The target is the head decoration protein from Pseudomonadota, possibly a single domain of it.

Target sequence: MTVLTQPPGMGDVLKYELNPNFTRESVTLLAGAAYPVGAVLGRITASGKYKLATSGGTDGAQTAAAVLLYAVDATAADASALVVTRGPAIVSKAALVFDATVDDPAKTVTKHGQLTALGIIPRDTA

Starting nanobody, the first reference, numbered sequentially along the chain: QVQLQESGGGVVGPGGSLRLACAFSGRTDILYIIAWFRQTPGEERDFVAAIIWTTDPASYGDFVEGRFTITRDNAKNTVNLQMNFLKPEDTADYYCAAMALDSPDYDFDYWGQGTQVTVSS

Co-folded model of the target and the binder:
Amino acid sequence: MTVLTQPPGMGDVLKYELNPNFTRESVTLLAGAAYPVGAVLGRITASGKYKLATSGGTDGAQTAAAVLLYAVDATAADASALVVTRGPAIVSKAALVFDATVDDPAKTVTKHGQLTALGIIPRDTA
Amino acid sequence: QVQLQESGGGVVGPGGSLRLACAFSGRTDILYIIAWFRQTPGEERDFVAAIIWTTDPASYGDFVEGRFTITRDNAKNTVNLQMNFLKPEDTADYYCAAMALDSPDYDFDYWGQGTQVTVSS
């Protein structure tokens, strides 16, 4: 008997969105990783591609710029992705996924602040 | 809690302009989204425009077609709706509404009493 598993979905990360046509964009994810639902992404200034937002660095991706709505496998090549780049939107703090460099609470709070500046509000569930 | 008061409604000819204001009093530190809605008698409420209280992104209903601009003035605790190139179909009661940052049901829980806009030939 196979145990039923439910992969994380968009509803696990995106709790409120006023106007999807306004808040969502299609972007390119940089090859070399598999990106899970809720990945916090930064935009690389030179190429315009997105990768996991880092703590530190100077390529532009050190600043959170989007939240990923659907899992995307970009391990072999760049891949298109649907992301939230601006508010009004509310996301679950617990469902956000960070780059390995975001490895302590202060760095996590910094990423929450960067999303808040876009109008994307990370929130504890009720 | 927050109280909302609209102003600036009136009568204007087609192609004219009006500027609506929504004034907030009370706990403005809890505000997340400020929005304008409109309603014609016997119809459902239509979304007009929204802005985030603490940052600049603004969103508009499709029928706006670039004619309206929502802005905020946190120093005066106001949100304004500049309405240009008004058409007879813009005639409605206009309401401002607010959603708090911690709204448990993600609803607009705070509403003004409305201001009438009439566009007549």
């Amino acid at each position: 008997m196979t145990v039923l598993t439910q992969p994380p979905g968009m509803g696990d990360v995106l709790k409120y969105e006023l106007n999807p046509n306004f808040t969502r964009e299609s972007v390119t994810l940089l090859a070399g990783a598999a990106y899970p639902v809720g990945a916090v992404l930064g935009r690389i200034t030179a190429s315009g591609k997105y990768k996991l937002a880092t703590s530190g660095g100077t390529d532009g991706a050190q600043t959170a710029a989007a939240v990923l709505l659907y899992a995307v496998d970009a391990t072999a090549a760049d891949a298109s992705a649907l992301v939230v780049t601006r508010g009004p939107a509310i996301v679950s703090k617990a469902a956000l996924v960070f780059d390995a460099t975001v490895d302590d609470p202060a760095k996590t709070v910094t990423k929450h602040g960067q999303l808040t500046a876009l109008g994307i509000i990370p929130r504890d569930t009720a | 809690q927050v109280q909302l008061q609209e102003s600036g409604g009136g009568v204007v000819g087609p192609g004219g302009s009006l500027r609506l204001a929504c004034a907030f009093s009370g706990r403005t530190d809890i505000l997340y989204i400020i929005a304008w809605f409109r309603q014609t008698p016997g119809e459902e409420r239509d979304f007009v425009a929204a802005i985030i209280w603490t940052t600049d992104p603004a969103s508009y209903g499709d029928f706006v077609e670039g004619r309206f601009t929502i802005t905020r003035d946190n120093a005066k605790n106001t949100v304004n709706l500049q309405m240009n190139f008004l058409k007879p179909e813009d005639t409605a009661d206009y309401y401002c509404a607010a959603m708090a940052l911690d709204s448990p049901d993600y609803d607009f829980d705070y509403w003004g009493q409305g201001t009438q806009v009439t566009v007549s030939s």

Every structure and every verdict on binding below comes from computation, not from an experiment.

### I33N

This substitution exchanged a greasy isoleucine for a polar asparagine in CDR1 of the binder. The variant scored below the reference, which stayed the starting nanobody. Neither version was placed on the target with any confidence, so there were no dependable contacts to compare at residue 33. Asparagine gives up hydrophobic surface, but whether that caused the drop cannot be read from these models.

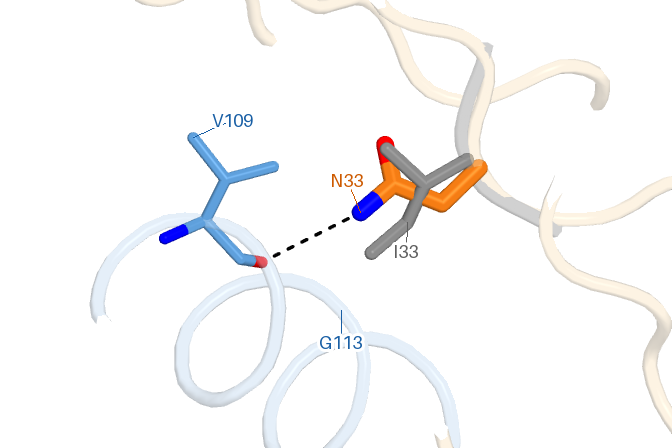
Close-up of I33N, the old binder laid onto the new pose, with the old side chain gray, the new one orange and the target's Val109 and Gly113 blue. Dashes in these pictures mark polar contacts in a single prediction; the text counts only contacts that most of the models share.

### Y32M

One position earlier in CDR1, the binder's Tyr32 became methionine. The score again came out below the reference, and the starting nanobody was kept. Methionine is flexible and nonpolar, and it lacks both the aromatic ring and the hydroxyl of tyrosine. Either loss might matter, but with no trustworthy placement before or after the substitution, the contacts left the result unexplained.

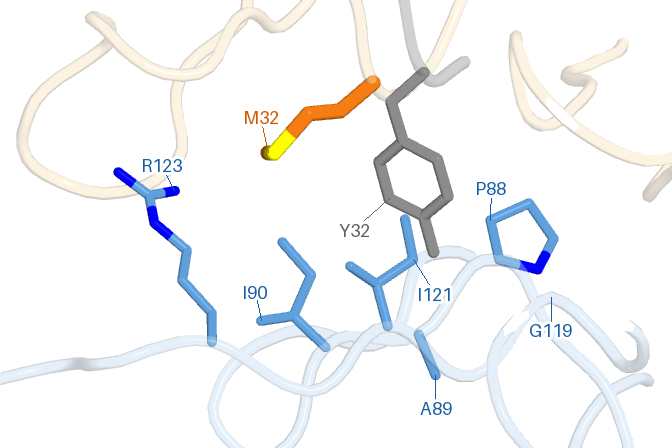
Close-up of Y32M, with the target's Pro88, Ala89, Ile90, Gly119, Ile121 and Arg123.

### I52H

Here the substitution moved to CDR2, where Ile52 of the binder was replaced by histidine. This variant, too, scored below the reference, so the starting sequence was carried on. Histidine is aromatic but far more polar than isoleucine, a real change of character. What it did to the interface remained unknown, since the model settled on no reliable arrangement with either residue.

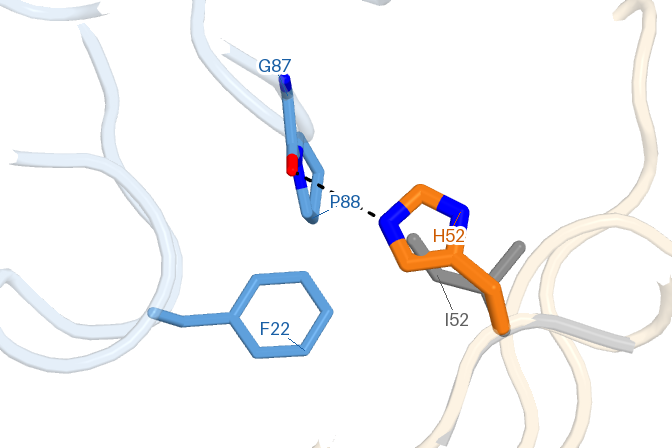
Close-up of I52H, the old binder laid onto the new pose, with the target's Phe22, Gly87 and Pro88.

### I33A

The binder's Ile33 in CDR1 was substituted again, this time by alanine, which stays nonpolar but is much smaller. The variant scored below the reference, and the starting nanobody remained in place. Asparagine had also scored below at this position, so neither a polar nor a shortened side chain matched isoleucine. The contacts could not say why, as the binding mode was uncertain in both models.

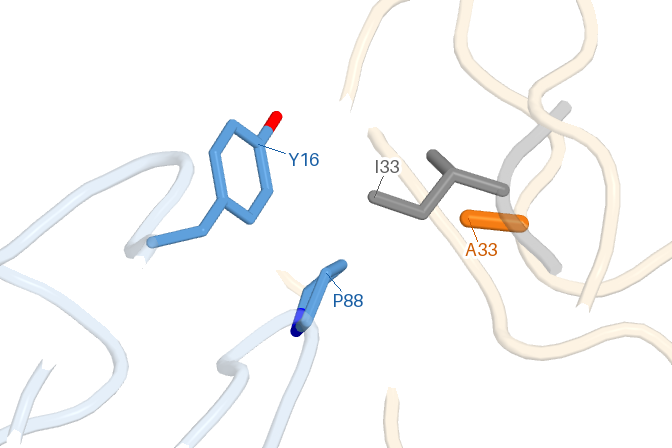
Close-up of I33A, with the target's Tyr16 and Pro88.

### Y32P

Proline took the place of the binder's Tyr32 in CDR1. It scored below the reference, as methionine had, and was not carried forward. Proline removes the aromatic side chain and also stiffens the backbone, so two properties changed at once. No dependable contact was modelled for either residue, which leaves the cause open.

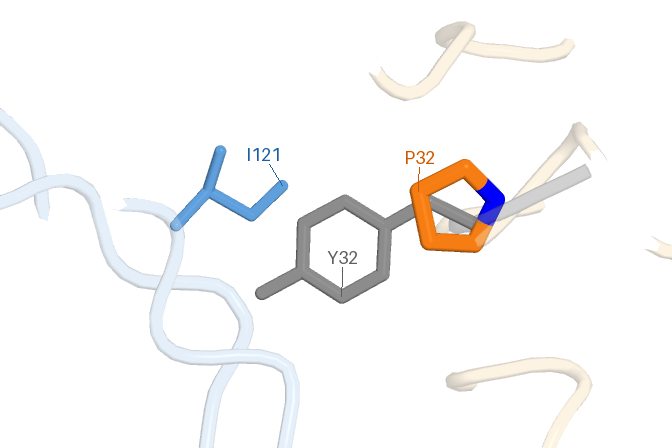
Close-up of Y32P, the old binder laid onto the new pose, with the target's Ile121.

### Y32K/S59T/L101F

Three substitutions were made together in the binder: a positively charged lysine at position 32 in CDR1, threonine for Ser59 in CDR2, and phenylalanine for Leu101 in CDR3. The combination scored below the reference, which still did not change. None of the three positions had a reliable modelled contact before or after. The shortfall therefore belongs to the set, and no single member can be blamed.

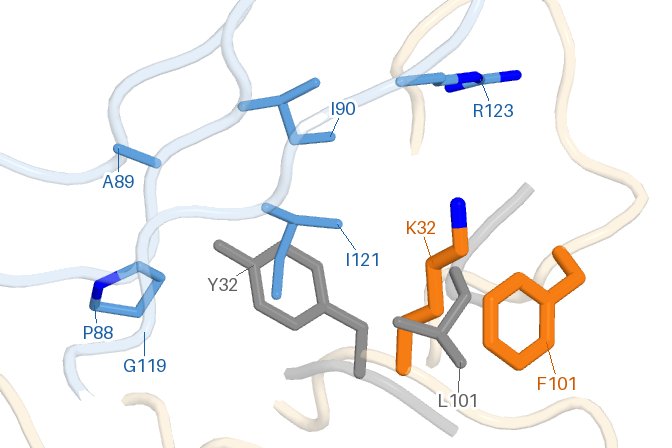
Close-up of Y32K and L101F from this variant, with the target's Pro88, Ala89, Ile90, Gly119, Ile121 and Arg123.

### T55V

In CDR2, the binder's Thr55 became valine, a side chain of nearly the same size without the hydroxyl. The variant scored far above the reference and replaced it. Where the starting nanobody had no dependable placement, the new model set Val55 against the target's Ala117. Two small nonpolar groups suit each other, so losing the hydroxyl probably helped, though one modest contact may not account for the whole gain.

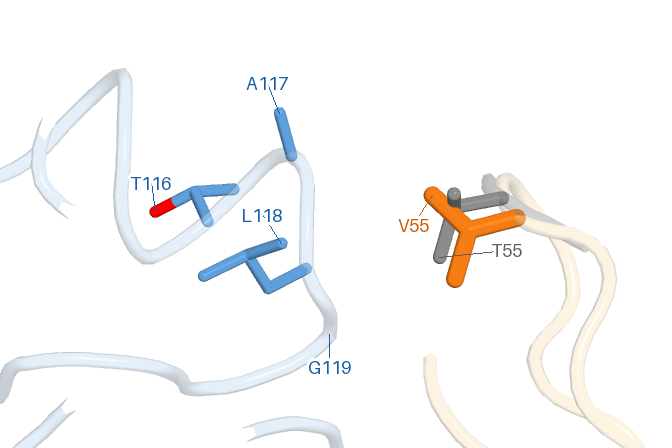
Close-up of T55V, with the target's Thr116, Ala117, Leu118 and Gly119.

### A50M

The next substitution, made on the T55V reference, put methionine in place of the binder's Ala50 in CDR2. The variant scored far below, and T55V stayed the reference. Ala50 had made only marginal contact with the target's Leu18; with methionine, the confident placement of the whole binder was gone. Methionine is nonpolar like alanine but much longer, so lack of room is the likelier problem, an inference the uncertain model cannot confirm.

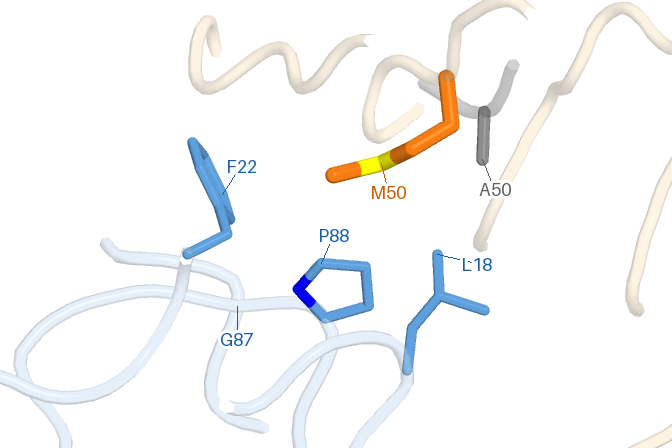
Close-up of A50M, with the target's Leu18, Phe22, Gly87 and Pro88.

### P57I

Also in CDR2, the binder's Pro57 was replaced by isoleucine. This variant scored far above the reference and took over from it, carrying T55V along. Pro57 had rested on the target's Phe22. Ile57 kept that contact and added Leu118, while the backbone of the binder's Tyr60 gained a hydrogen bond to the target's Asn19. An aliphatic side chain between two hydrophobic target residues is a plausible source of the predicted gain.

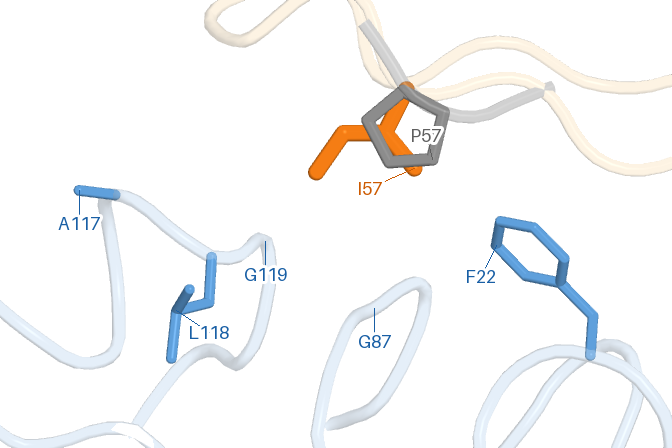
Close-up of P57I, with the target's Phe22, Gly87, Ala117, Leu118 and Gly119.

### I57Y

Position 57 was then changed from the new isoleucine to tyrosine. The variant scored far below the reference, so Ile57 was retained. Its contacts with the target's Phe22 and Leu118 had no reliable counterpart in the tyrosine model, which lost its confident placement. Tyrosine is larger and carries a polar hydroxyl, and either property may fit poorly beside those two hydrophobic residues.

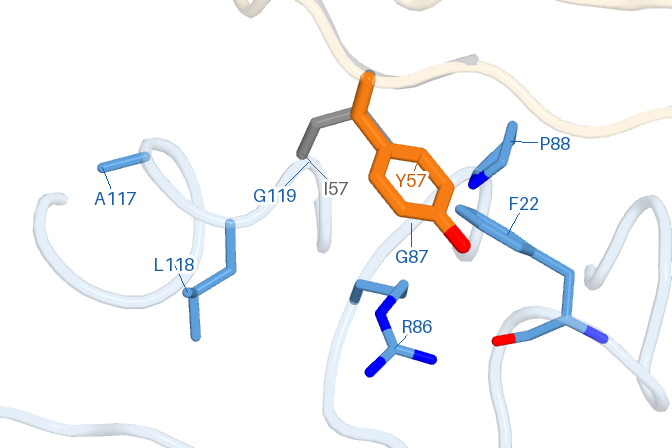
Close-up of I57Y, the variant laid onto the earlier design's pose, with the target's Phe22, Arg86, Gly87, Pro88, Ala117, Leu118 and Gly119.

### I52V/W53S/I57P

This variant combined three CDR2 substitutions in the binder: valine for Ile52, serine for Trp53, and a return to proline at position 57. It scored far below the reference, which did not move. Ile52 had packed against the target's Gly87, Pro88 and Gly119, and Ile57 against Phe22 and Leu118, whereas Trp53 had no lasting contact. All of this became uncertain in the new model.

The return to proline alone would restore the earlier T55V reference, which had itself scored far below the current one. That reference was still placed confidently, however, so the other two substitutions probably added to the damage, in shares that cannot be separated.

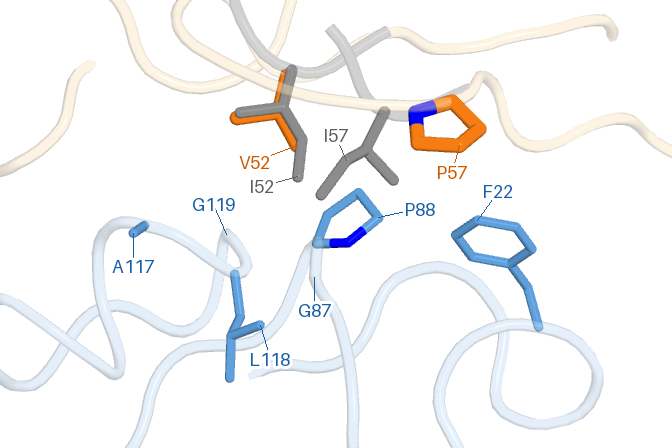
Close-up of I52V and I57P from this variant, with the target's Phe22, Gly87, Pro88, Ala117, Leu118 and Gly119.

### D102Y

In CDR3, the binder's Asp102 gave way to tyrosine, trading a negative charge for an aromatic ring. The score was level with the reference, and the reference was kept. Both residues made only a glancing contact with the target's Arg123. Aspartate might have been expected to attract that positive charge, but so slight a contact probably contributes little whichever side chain is present.

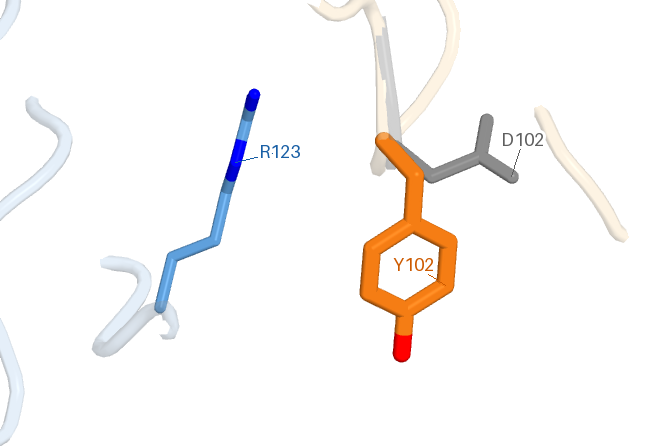
Close-up of D102Y, with the target's Arg123.

### I33Q/I57F/Y106R

Three binder loops changed together: glutamine replaced Ile33 in CDR1, phenylalanine replaced Ile57 in CDR2, and arginine replaced Tyr106 in CDR3. The variant scored far below the reference, which remained T55V/P57I. Before the change, Ile33 had packed on the target's Tyr16 and Pro88, Ile57 on Phe22 and Leu118, and Tyr106 on Lys15, Tyr16, Ile90 and Arg123. None of these contacts could be relied on afterward. Arginine would bring a positive charge toward Lys15 and Arg123, a likely source of repulsion, but the three effects were not isolated.

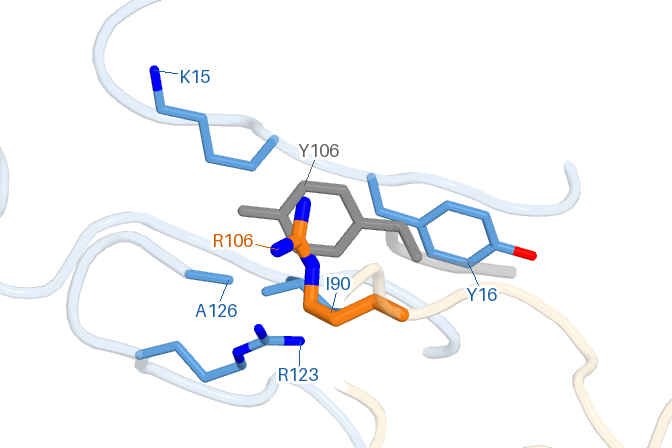
Close-up of Y106R from this variant, laid onto the earlier design's pose, with the target's Lys15, Tyr16, Ile90, Arg123 and Ala126.

### T54Y/A58R/S103A

The binder received tyrosine for Thr54 and arginine for Ala58, both in CDR2, together with alanine for Ser103 in CDR3. The variant scored above the reference, a plain gain, and became the new one. Thr54 had made no lasting contact. Tyr54 packed on the target's Thr116 and Ile121, and its side chain formed a hydrogen bond to the backbone of Thr116.

Residue 58 touched Phe22 only lightly before and after, and the backbone of residue 103 kept its hydrogen bond to Arg123. Val55 lost its packing on Ala117. The new tyrosine contacts are the most visible candidate for the gain, although the substitutions were not tested separately.

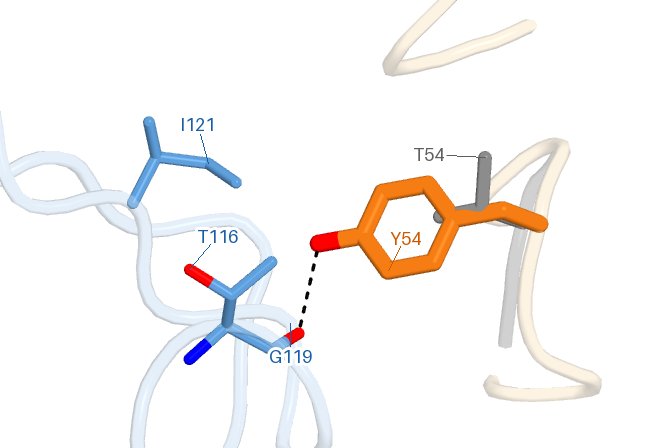
Close-up of T54Y from this variant, with the target's Thr116, Gly119 and Ile121.

### R58I/M99I/L101Q

Isoleucine replaced the binder's Arg58 in CDR2 and Met99 in CDR3, while glutamine replaced Leu101, also in CDR3. The variant scored far below the reference, which was left unchanged. Ile58 kept the light touch on the target's Phe22, and Ile99 still packed on Tyr16. Leu101, however, had packed on Ile121, and Gln101 made only a faint contact with Arg123. The hydrogen bond from the backbone of Tyr60 to Asn19 also disappeared. Putting a polar side chain where a hydrophobic one met Ile121 probably hurt, but the share of each substitution is unknown.

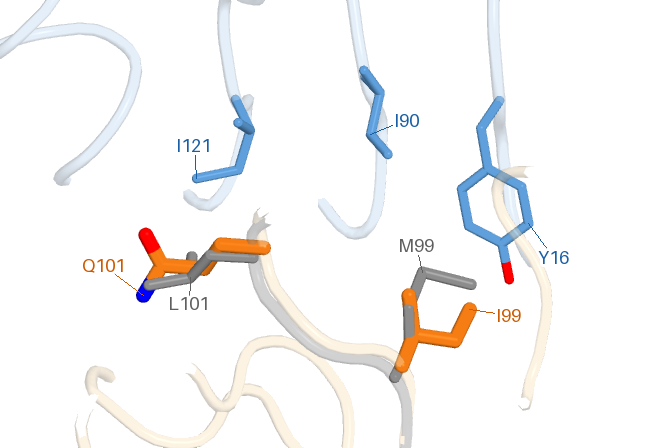
Close-up of L101Q and M99I from this variant, with the target's Tyr16, Ile90 and Ile121.

### The final reference

The best design was the T54Y/A58R/S103A variant, which also carried T55V and P57I. It scored far above the starting nanobody, and its modelled interface was confident.

Final binder sequence: QVQLQESGGGVVGPGGSLRLACAFSGRTDILYIIAWFRQTPGEERDFVAAIIWYVDIRSYGDFVEGRFTITRDNAKNTVNLQMNFLKPEDTADYYCAAMALDAPDYDFDYWGQGTQVTVSS

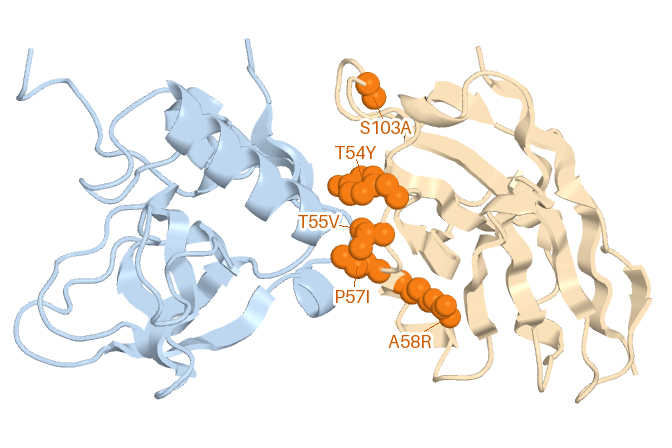
The whole final complex, with the target pale blue, the binder pale orange and the side chains that differ from the start shown as orange spheres.

### What this target wants from a binder

The predictions favor a largely hydrophobic CDR2. Position 57 carries much of it: isoleucine against the target's Phe22 and Leu118 scored far above both proline and tyrosine, and phenylalanine failed in a combination. Ile52 packs on Gly87, Pro88 and Gly119; histidine scored below it, though before any reliable placement existed. Position 50 appears to need a small residue, since methionine scored far below alanine. Valine at 55 helped at first, yet its contact later vanished while the score rose, so its lasting value is unclear.

Tyrosines serve where packing and hydrogen bonding meet. Tyr54 does both at Thr116 and Ile121. Tyr32 packs on Pro88, Ile90 and Ile121 while its side chain bonds to the backbones of Ala89 and Gly119, and no replacement matched it. Tyr106 covers Lys15, Tyr16, Ile90 and Arg123, where added positive charge looks unwise, though arginine was tried only in company.

Ile33, against Tyr16 and Pro88, is best left large and nonpolar, and Leu101, against Ile121, is probably best left hydrophobic. Ser59 and the backbone of Tyr60 both reach Asn19 and deserve protection. Position 102 seems free to vary. The main things to avoid are polar side chains at the hydrophobic contacts and extra bulk at positions 50 and 57.